# Shaping a minibinder against a DUF5615 protein

A phenylalanine stands at the end of a helix, just after an isoleucine and a leucine, in our target, the DUF5615 domain-containing protein from Lewinellaceae. The binder is a helical miniprotein of 93 residues.

Target sequence, possibly one domain of the full protein: MKFLVDTQLPFKLAVALRRMGFEASHTTDYKNGHLLDDEKIREIAIENQQVIITKDADFFNAYILFGAPPKVLYLTFGNISNKALLTYFQDHFEAIYDLFDADSEIIELSRAGYADRTLST

Starting binder: QKFSPKDREIAREWAKKLPKKSLKQLEKYIKKGEAAEVELEQKVAEAEANKDKEDFAFYKDAKSVLERQLKELKIFYEAAKANGGNAKALLNQ

Co-folded model of the target and the binder:
């Protein structure tokens, strides 16, 4: 299972996920990746079978109307430090991974923990 | 059929995203979006009843986003319908 970290999230998040043993990339791993719009990011994720990790509501909107692919990890922390963000991933990401592996399509990760937000299954 | 300049712009942007969708596919998507709206209404009501302020705010915001997107999708659908069912034709206007 592959993950794509959105441009607005820190590159260090993709590094941390790889250190935990998961296959993860950041949009800046692609040539001119910082210039990719959400539609192109969705196209890349569909083609490469990647789960999008994002805080952007536009990916949530696309999921509601069109479902997976792509699957979405939707972050709803609001303002958060990089250190706190990485701690939430260290605490919850293995459980979130298991939910996606069990066919969950959209998971919310927030200050309250994670919630399965899958609508079309 | 007459569309405002803003509505034509909205329909054109959706045609870029969904250039190959038939009217029937768009109607199905509108119906699925409306069904999801009903579910979000129930989630909002449950969050309110449980006094879960964070879930209430999230579901209410999600519902607002869904309603806005459905409105635009309906504008796109009506524009495609007015052009003989050809969403791709909107890209040339």
């Amino acid at each position: 299972m592959k993950f794509l970290v959105d441009t607005q999230l820190p590159f260090k998040l993709a590094v941390a996920l790889r250190r935990m043993g998961f296959e993860a990339s950041h949009t800046t791993d692609y040539k001119n990746g910082h210039l990719l719009d959400d539609e192109k990011i969705r196209e890349i994720a569909i083609e490469n079978q990647q789960v999008i990790i994002t805080k952007d509501a536009d990916f949530f909107n696309a999921y509601i109307l069109f479902g997976a692919p792509p699957k979405v990890l939707y972050l709803t922390f609001g303002n958060i430090s990089n250190k706190a963000l990485l701690t939430y991933f260290q605490d919850h990401f293995e459980a979130i991974y298991d939910l996606f592996d069990a066919d969950s399509e959209i998971i919310e990760l927030s200050r309250a923990g994670y919630a399965d937000r899958t609508l079309s299954t | 059929q007459k569309f405002s300049p803003k509505d034509r712009e909205i329909a054109r942007e959706w045609a870029k995203k969904l250039p190959k969708k038939s009217l029937k596919q768009l109607e199905k998507y509108i119906k699925k979006g409306e069904a999801a709206e009903v579910e979000l209404e129930q989630k909002v009501a449950e969050a309110e009843a449980n006094k879960d302020k964070e879930d209430f705010a999230f579901y209410k915001d999600a519902k607002s986003v869904l309603e806005r997107q459905l409105k635009e999708l309906k504008i796109f659908y009506e524009a495609a319908k007015a052009n003989g069912g050809n969403a791709k034709a909107l890209l040339n206007q």

All structures and outcomes here come from computed predictions of the interface, with no affinity ever measured. The starting binder cannot be placed confidently on the target, and it serves as the best design so far until a candidate beats it.

## 1. A36→I

A36→I, in the binder's second helix, is predicted to leave binding about the same. The larger side chain is modelled against target I64, but this hydrophobic contact brings no clear benefit, so alanine stays.

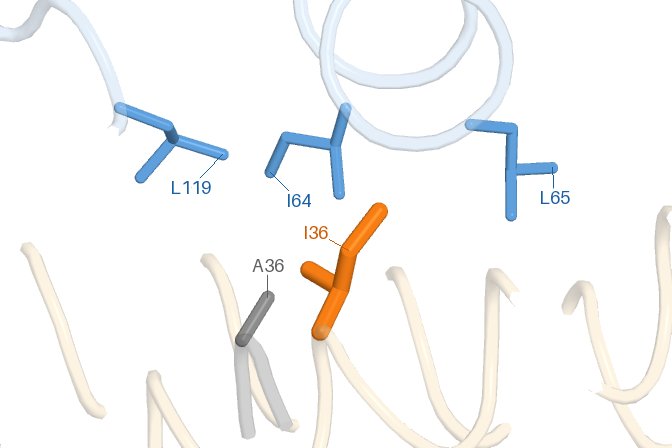
Binder edit A36→I, with the old side chain gray, the new one orange, and target I64, L65 and L119 blue. Throughout, dashed lines are the polar contacts of just the one model drawn; a bond that most other predictions lack is treated as absent in the text.

## 2. R68→E

Reversing a charge on the third helix with R68→E is predicted to be harmless but no help. The binder finds no well-defined placement with either residue, leaving no contacts to interpret. The edit is dropped.

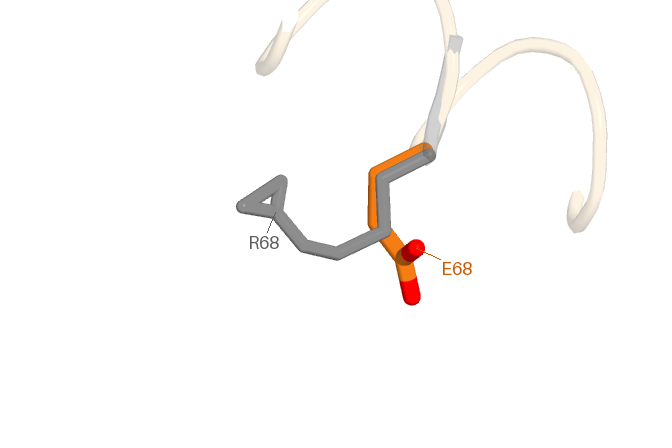
Binder edit R68→E, with the old binder laid onto the new pose and no target residue near enough to draw.

## 3. L66→R

L66→R, also on the third helix, is predicted to strengthen binding greatly. The binder now takes up a definite position, with R66 lying against target I64 and L65.

Leucine might seem the natural partner for those residues, but arginine also has a hydrocarbon stem to pack with, and its charged tip can stay near water. The position may suit that mixed character, though packing alone does not explain so large a gain. This candidate becomes the best design so far.

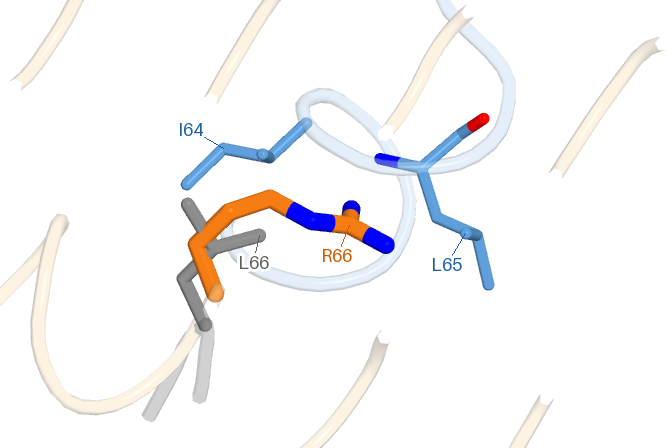
Binder edit L66→R beside target I64 and L65.

## 4. A35→E

In the second helix, A35→E is predicted to make little difference. Both side chains rest against target T121, the last residue of the chain shown, and the added carboxylate finds no new partner. Alanine is kept.

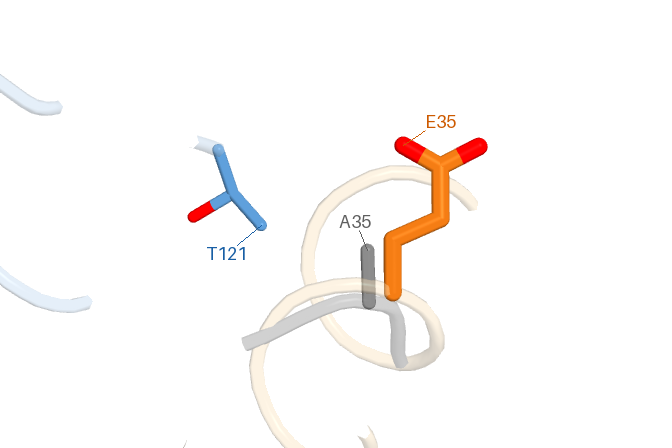
Binder edit A35→E beside target T121.

## 5. K32→F and R66→A

Together, K32→F in the second helix and R66→A in the third are predicted to impair binding severely. Binder K32 lies against target F66 and hydrogen-bonds to the T121 backbone, while binder R66 covers target I64 and L65. With both replaced, the placement becomes uncertain.

A phenylalanine side chain cannot donate a hydrogen bond, and alanine offers little packing surface. Either loss could be responsible, and neither edit is kept.

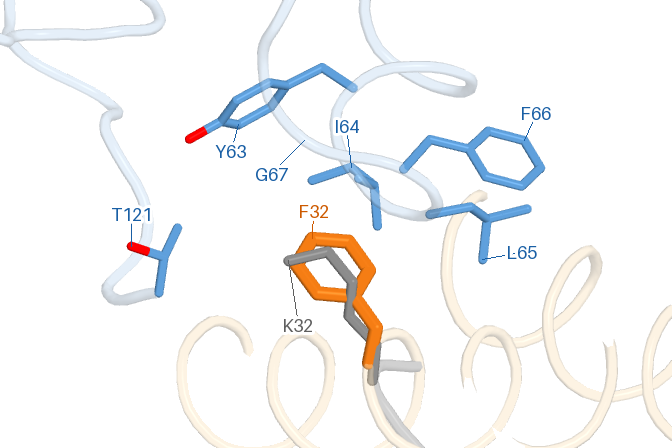
Binder edit K32→F with target Y63 through G67 and T121.

## 6. F58→H

F58→H, on the third helix, is predicted to be very harmful. Binder F58 nestles among target F60, Y74, E108 and R117, whereas the histidine version has no reliable docking position. Histidine keeps a ring but is much more polar, which suggests that this spot needs a hydrophobic occupant. F58 stays.

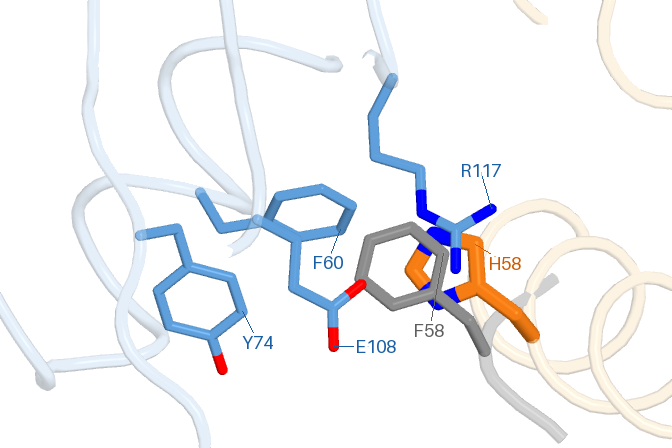
Binder edit F58→H among target F60, Y74, E108 and R117.

## 7. L73→S

Further along the third helix, L73→S is predicted to be neutral. The leucine only grazes target L65, and serine makes no lasting contact, so there is apparently little to lose. The edit is not carried forward.

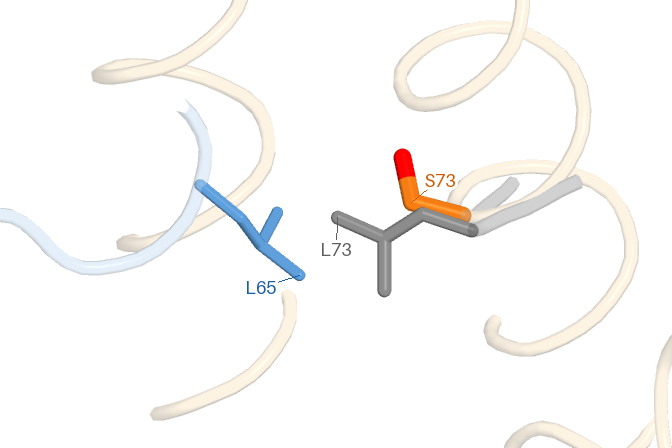
Binder edit L73→S near target L65.

## 8. E39→N

E39→N, in the binder's second helix, is predicted to weaken binding. The glutamate lies along target L119, S120 and T121, hydrogen-bonding to the backbone of the latter two and to the S120 side chain. Asparagine keeps only the L119 packing and the S120 backbone bond.

Binder K32 gains a hydrogen bond to the backbone of target F66, but this seems not to offset the thinner contact in this design. Glutamate is retained.

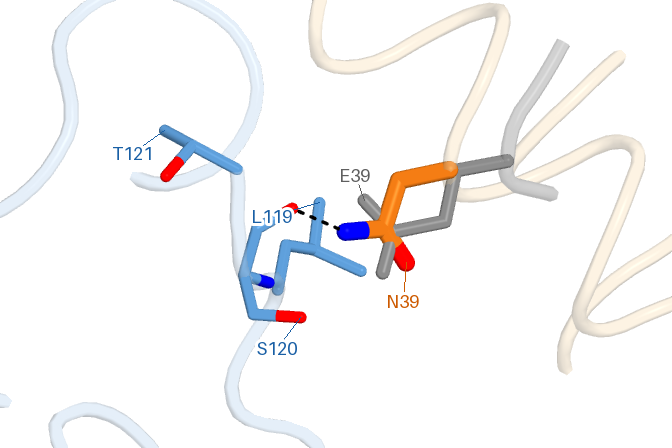
Binder edit E39→N alongside target L119, S120 and T121.

## 9. K32→R and F58→L

Pairing K32→R with F58→L is predicted to improve binding. Binder R32 packs against target F66 and G67 and hydrogen-bonds to T121 and the backbone of Y63 and I64. Carbonyls at the end of a helix lack their usual partners, and arginine can span them better than lysine.

Binder L58 keeps target F60 and R117 but gives up Y74 and E108. Elsewhere, binder L40 comes to rest on target I64, and binder Q69 loses its bond to the backbone of target N61. The arginine's network is an appealing explanation, but the two edits cannot be separated. Both enter the best design so far.

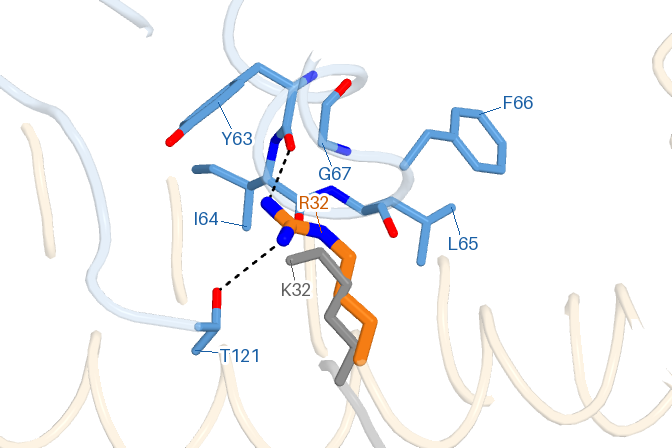
Binder edit K32→R with target Y63 through G67 and T121.

## 10. R32→L and R66→L

Binding is predicted to weaken sharply with R32→L and R66→L. Leucine cannot reproduce the hydrogen bonds of binder R32, nor the one that binder R66 now makes to the backbone of target N61 while covering I64 and L65. The binder no longer settles convincingly on the target. Lost polar contacts are a plausible cause, though the blame cannot be divided, and both arginines stay.

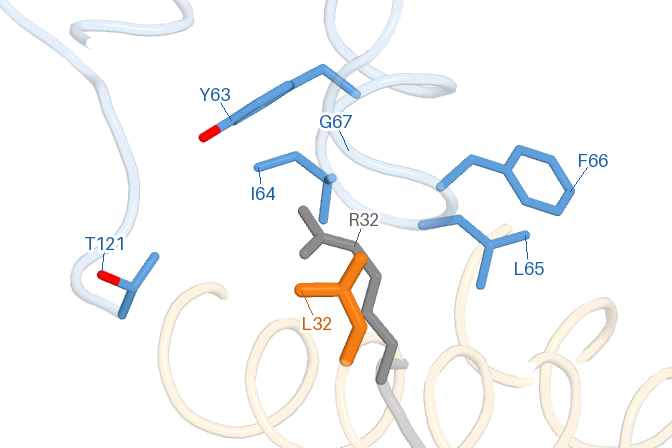
Binder edit R32→L with target Y63 through G67 and T121.

## 11. R32→I

On its own, R32→I is predicted to be very harmful. Arginine's network around the end of the target helix gives way to a glancing contact with target L65. The binder shifts, its E39 loses a hydrogen bond to target S120, and its L40 leaves target I64.

This candidate isolates position 32, and suggests that reach and hydrogen-bond donors there help hold the wider interface in register. R32 remains.

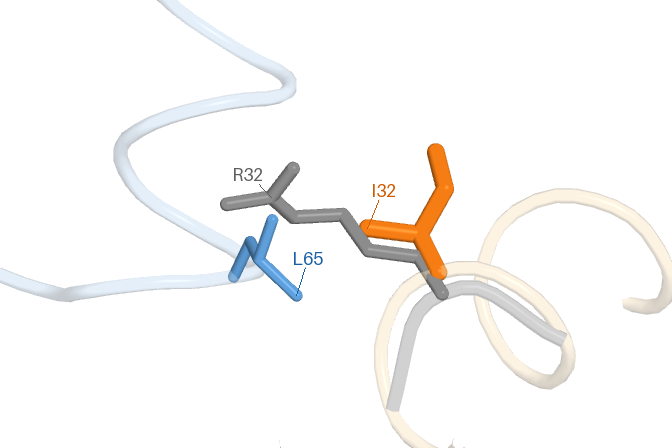
Binder edit R32→I near target L65, with the old binder laid onto the new pose.

## 12. D55→S

D55→S, early in the third helix, is predicted to impair binding greatly. The aspartate forms a salt bridge with target R117, which short, neutral serine cannot replace, and the binder's position becomes uncertain. That charge pair probably anchors this end of the interface, and the edit is discarded.

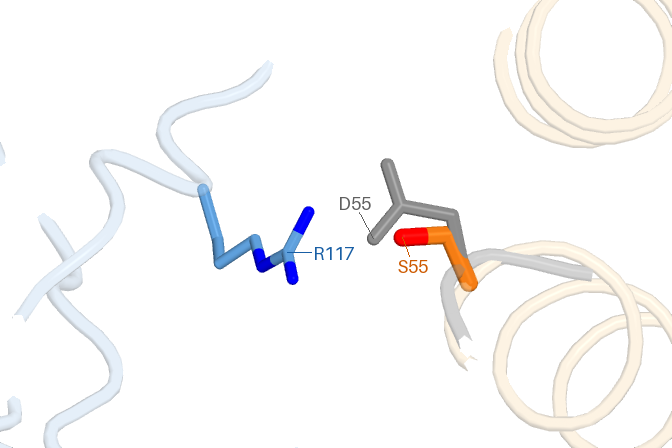
Binder edit D55→S near target R117, with the variant laid onto the earlier design's pose.

## 13. R66→H

R66→H is predicted to be very helpful. Histidine keeps the packing against target I64 and L65 but loses arginine's hydrogen bond to the backbone of target N61, so the contacts do not explain the gain. Perhaps a compact polar ring covers the patch with less flexibility to give up. The best design so far now carries H66.

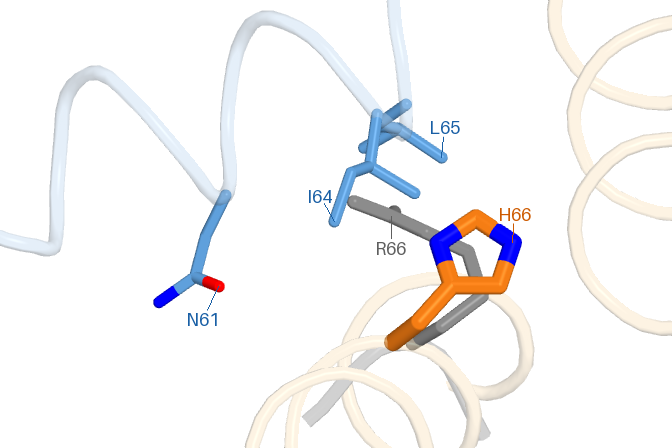
Binder edit R66→H beside target N61, I64 and L65.

## 14. E39→T

E39→T is predicted to be harmless, with no gain either. Threonine only brushes target L119 and S120, glutamate's hydrogen bonds disappear, and binder R32 loses its bond to the backbone of target T121.

Those glutamate bonds therefore look dispensable here, despite the earlier penalty for asparagine. The intervening edits may have made the design more tolerant, but the contacts do not settle it. E39 is kept.

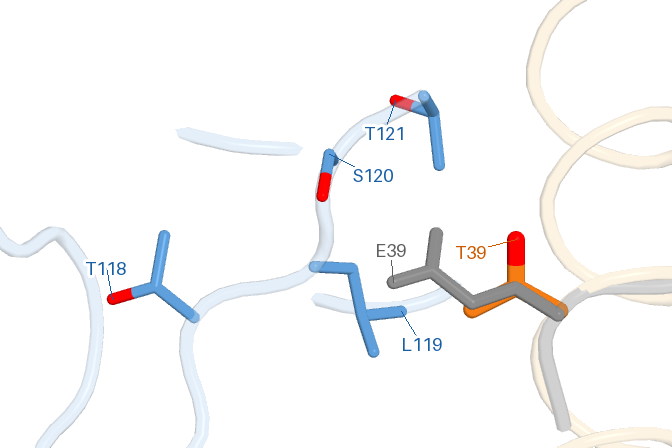
Binder edit E39→T alongside target T118, L119, S120 and T121.

## 15. K17→N

In the first helix, K17→N is predicted to leave binding essentially unchanged. Both side chains touch the target's own E39. The lysine makes no salt bridge with it in the model, which may be why its charge is expendable. The edit is not adopted.

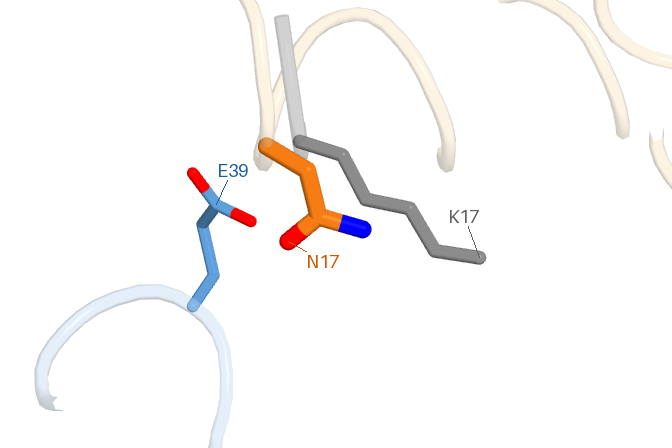
Binder edit K17→N beside target E39.

## 16. L40→D and D55→R

The combination of L40→D in the second helix and D55→R in the third is predicted to weaken binding drastically. The first puts a charge where leucine packs against target I64, and the second swaps the salt-bridge partner of target R117 for a like charge. No dependable docking position remains. Either edit could account for this, and both are dropped.

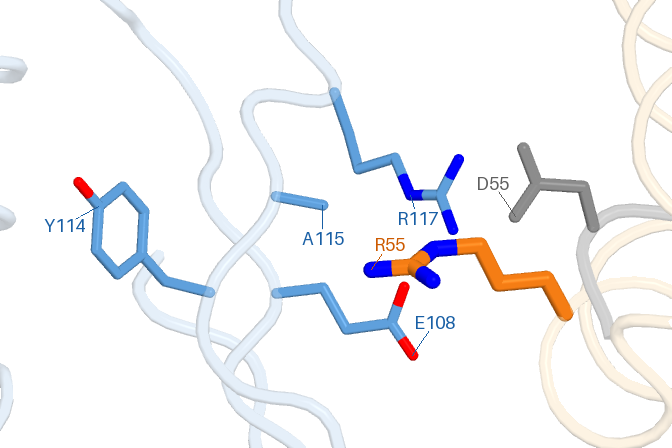
Binder edit D55→R with target E108, Y114, A115 and R117.

## What this target wants

The best design overall is candidate 13, which differs from the start by K32→R, F58→L and L66→H. Its interface is confidently modelled, and it is predicted to bind far better than the starting binder.

Final binder: QKFSPKDREIAREWAKKLPKKSLKQLEKYIKRGEAAEVELEQKVAEAEANKDKEDFALYKDAKSVHERQLKELKIFYEAAKANGGNAKALLNQ

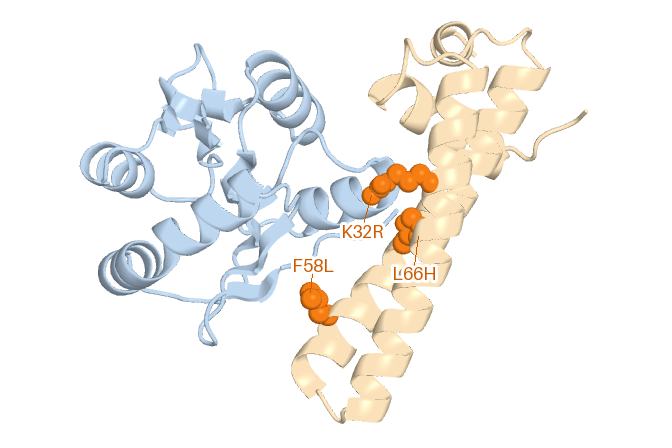
The final complex, with the target pale blue, the binder pale orange, and the side chains changed by K32→R, F58→L and L66→H as orange spheres.

The predictions favor a binder that covers the target's hydrophobic helix and secures its edges with polar contacts. Binder W14, L18 and Y29 gather around target F66, while binder L40, A62 and V65 meet target I64, F60 and N61, respectively, although none of these positions is tested alone.

At binder position 32, they favor a long hydrogen-bond donor such as arginine, reaching the end of the target helix and T121. Position 55 does best with an acid facing target R117, and position 58 with a hydrophobic side chain, leucine or phenylalanine, against target F60. At position 66, over target I64 and L65, they favor a residue that packs yet carries polarity, with histidine ahead of arginine. Glutamate at binder position 39 suits the end of the target chain, though threonine is tolerated in the final design.

The predictions argue against a purely hydrophobic residue at 32, a polar ring at 58, losing the negative charge at 55, and assuming that leucine suits 66 simply because its partners are hydrophobic.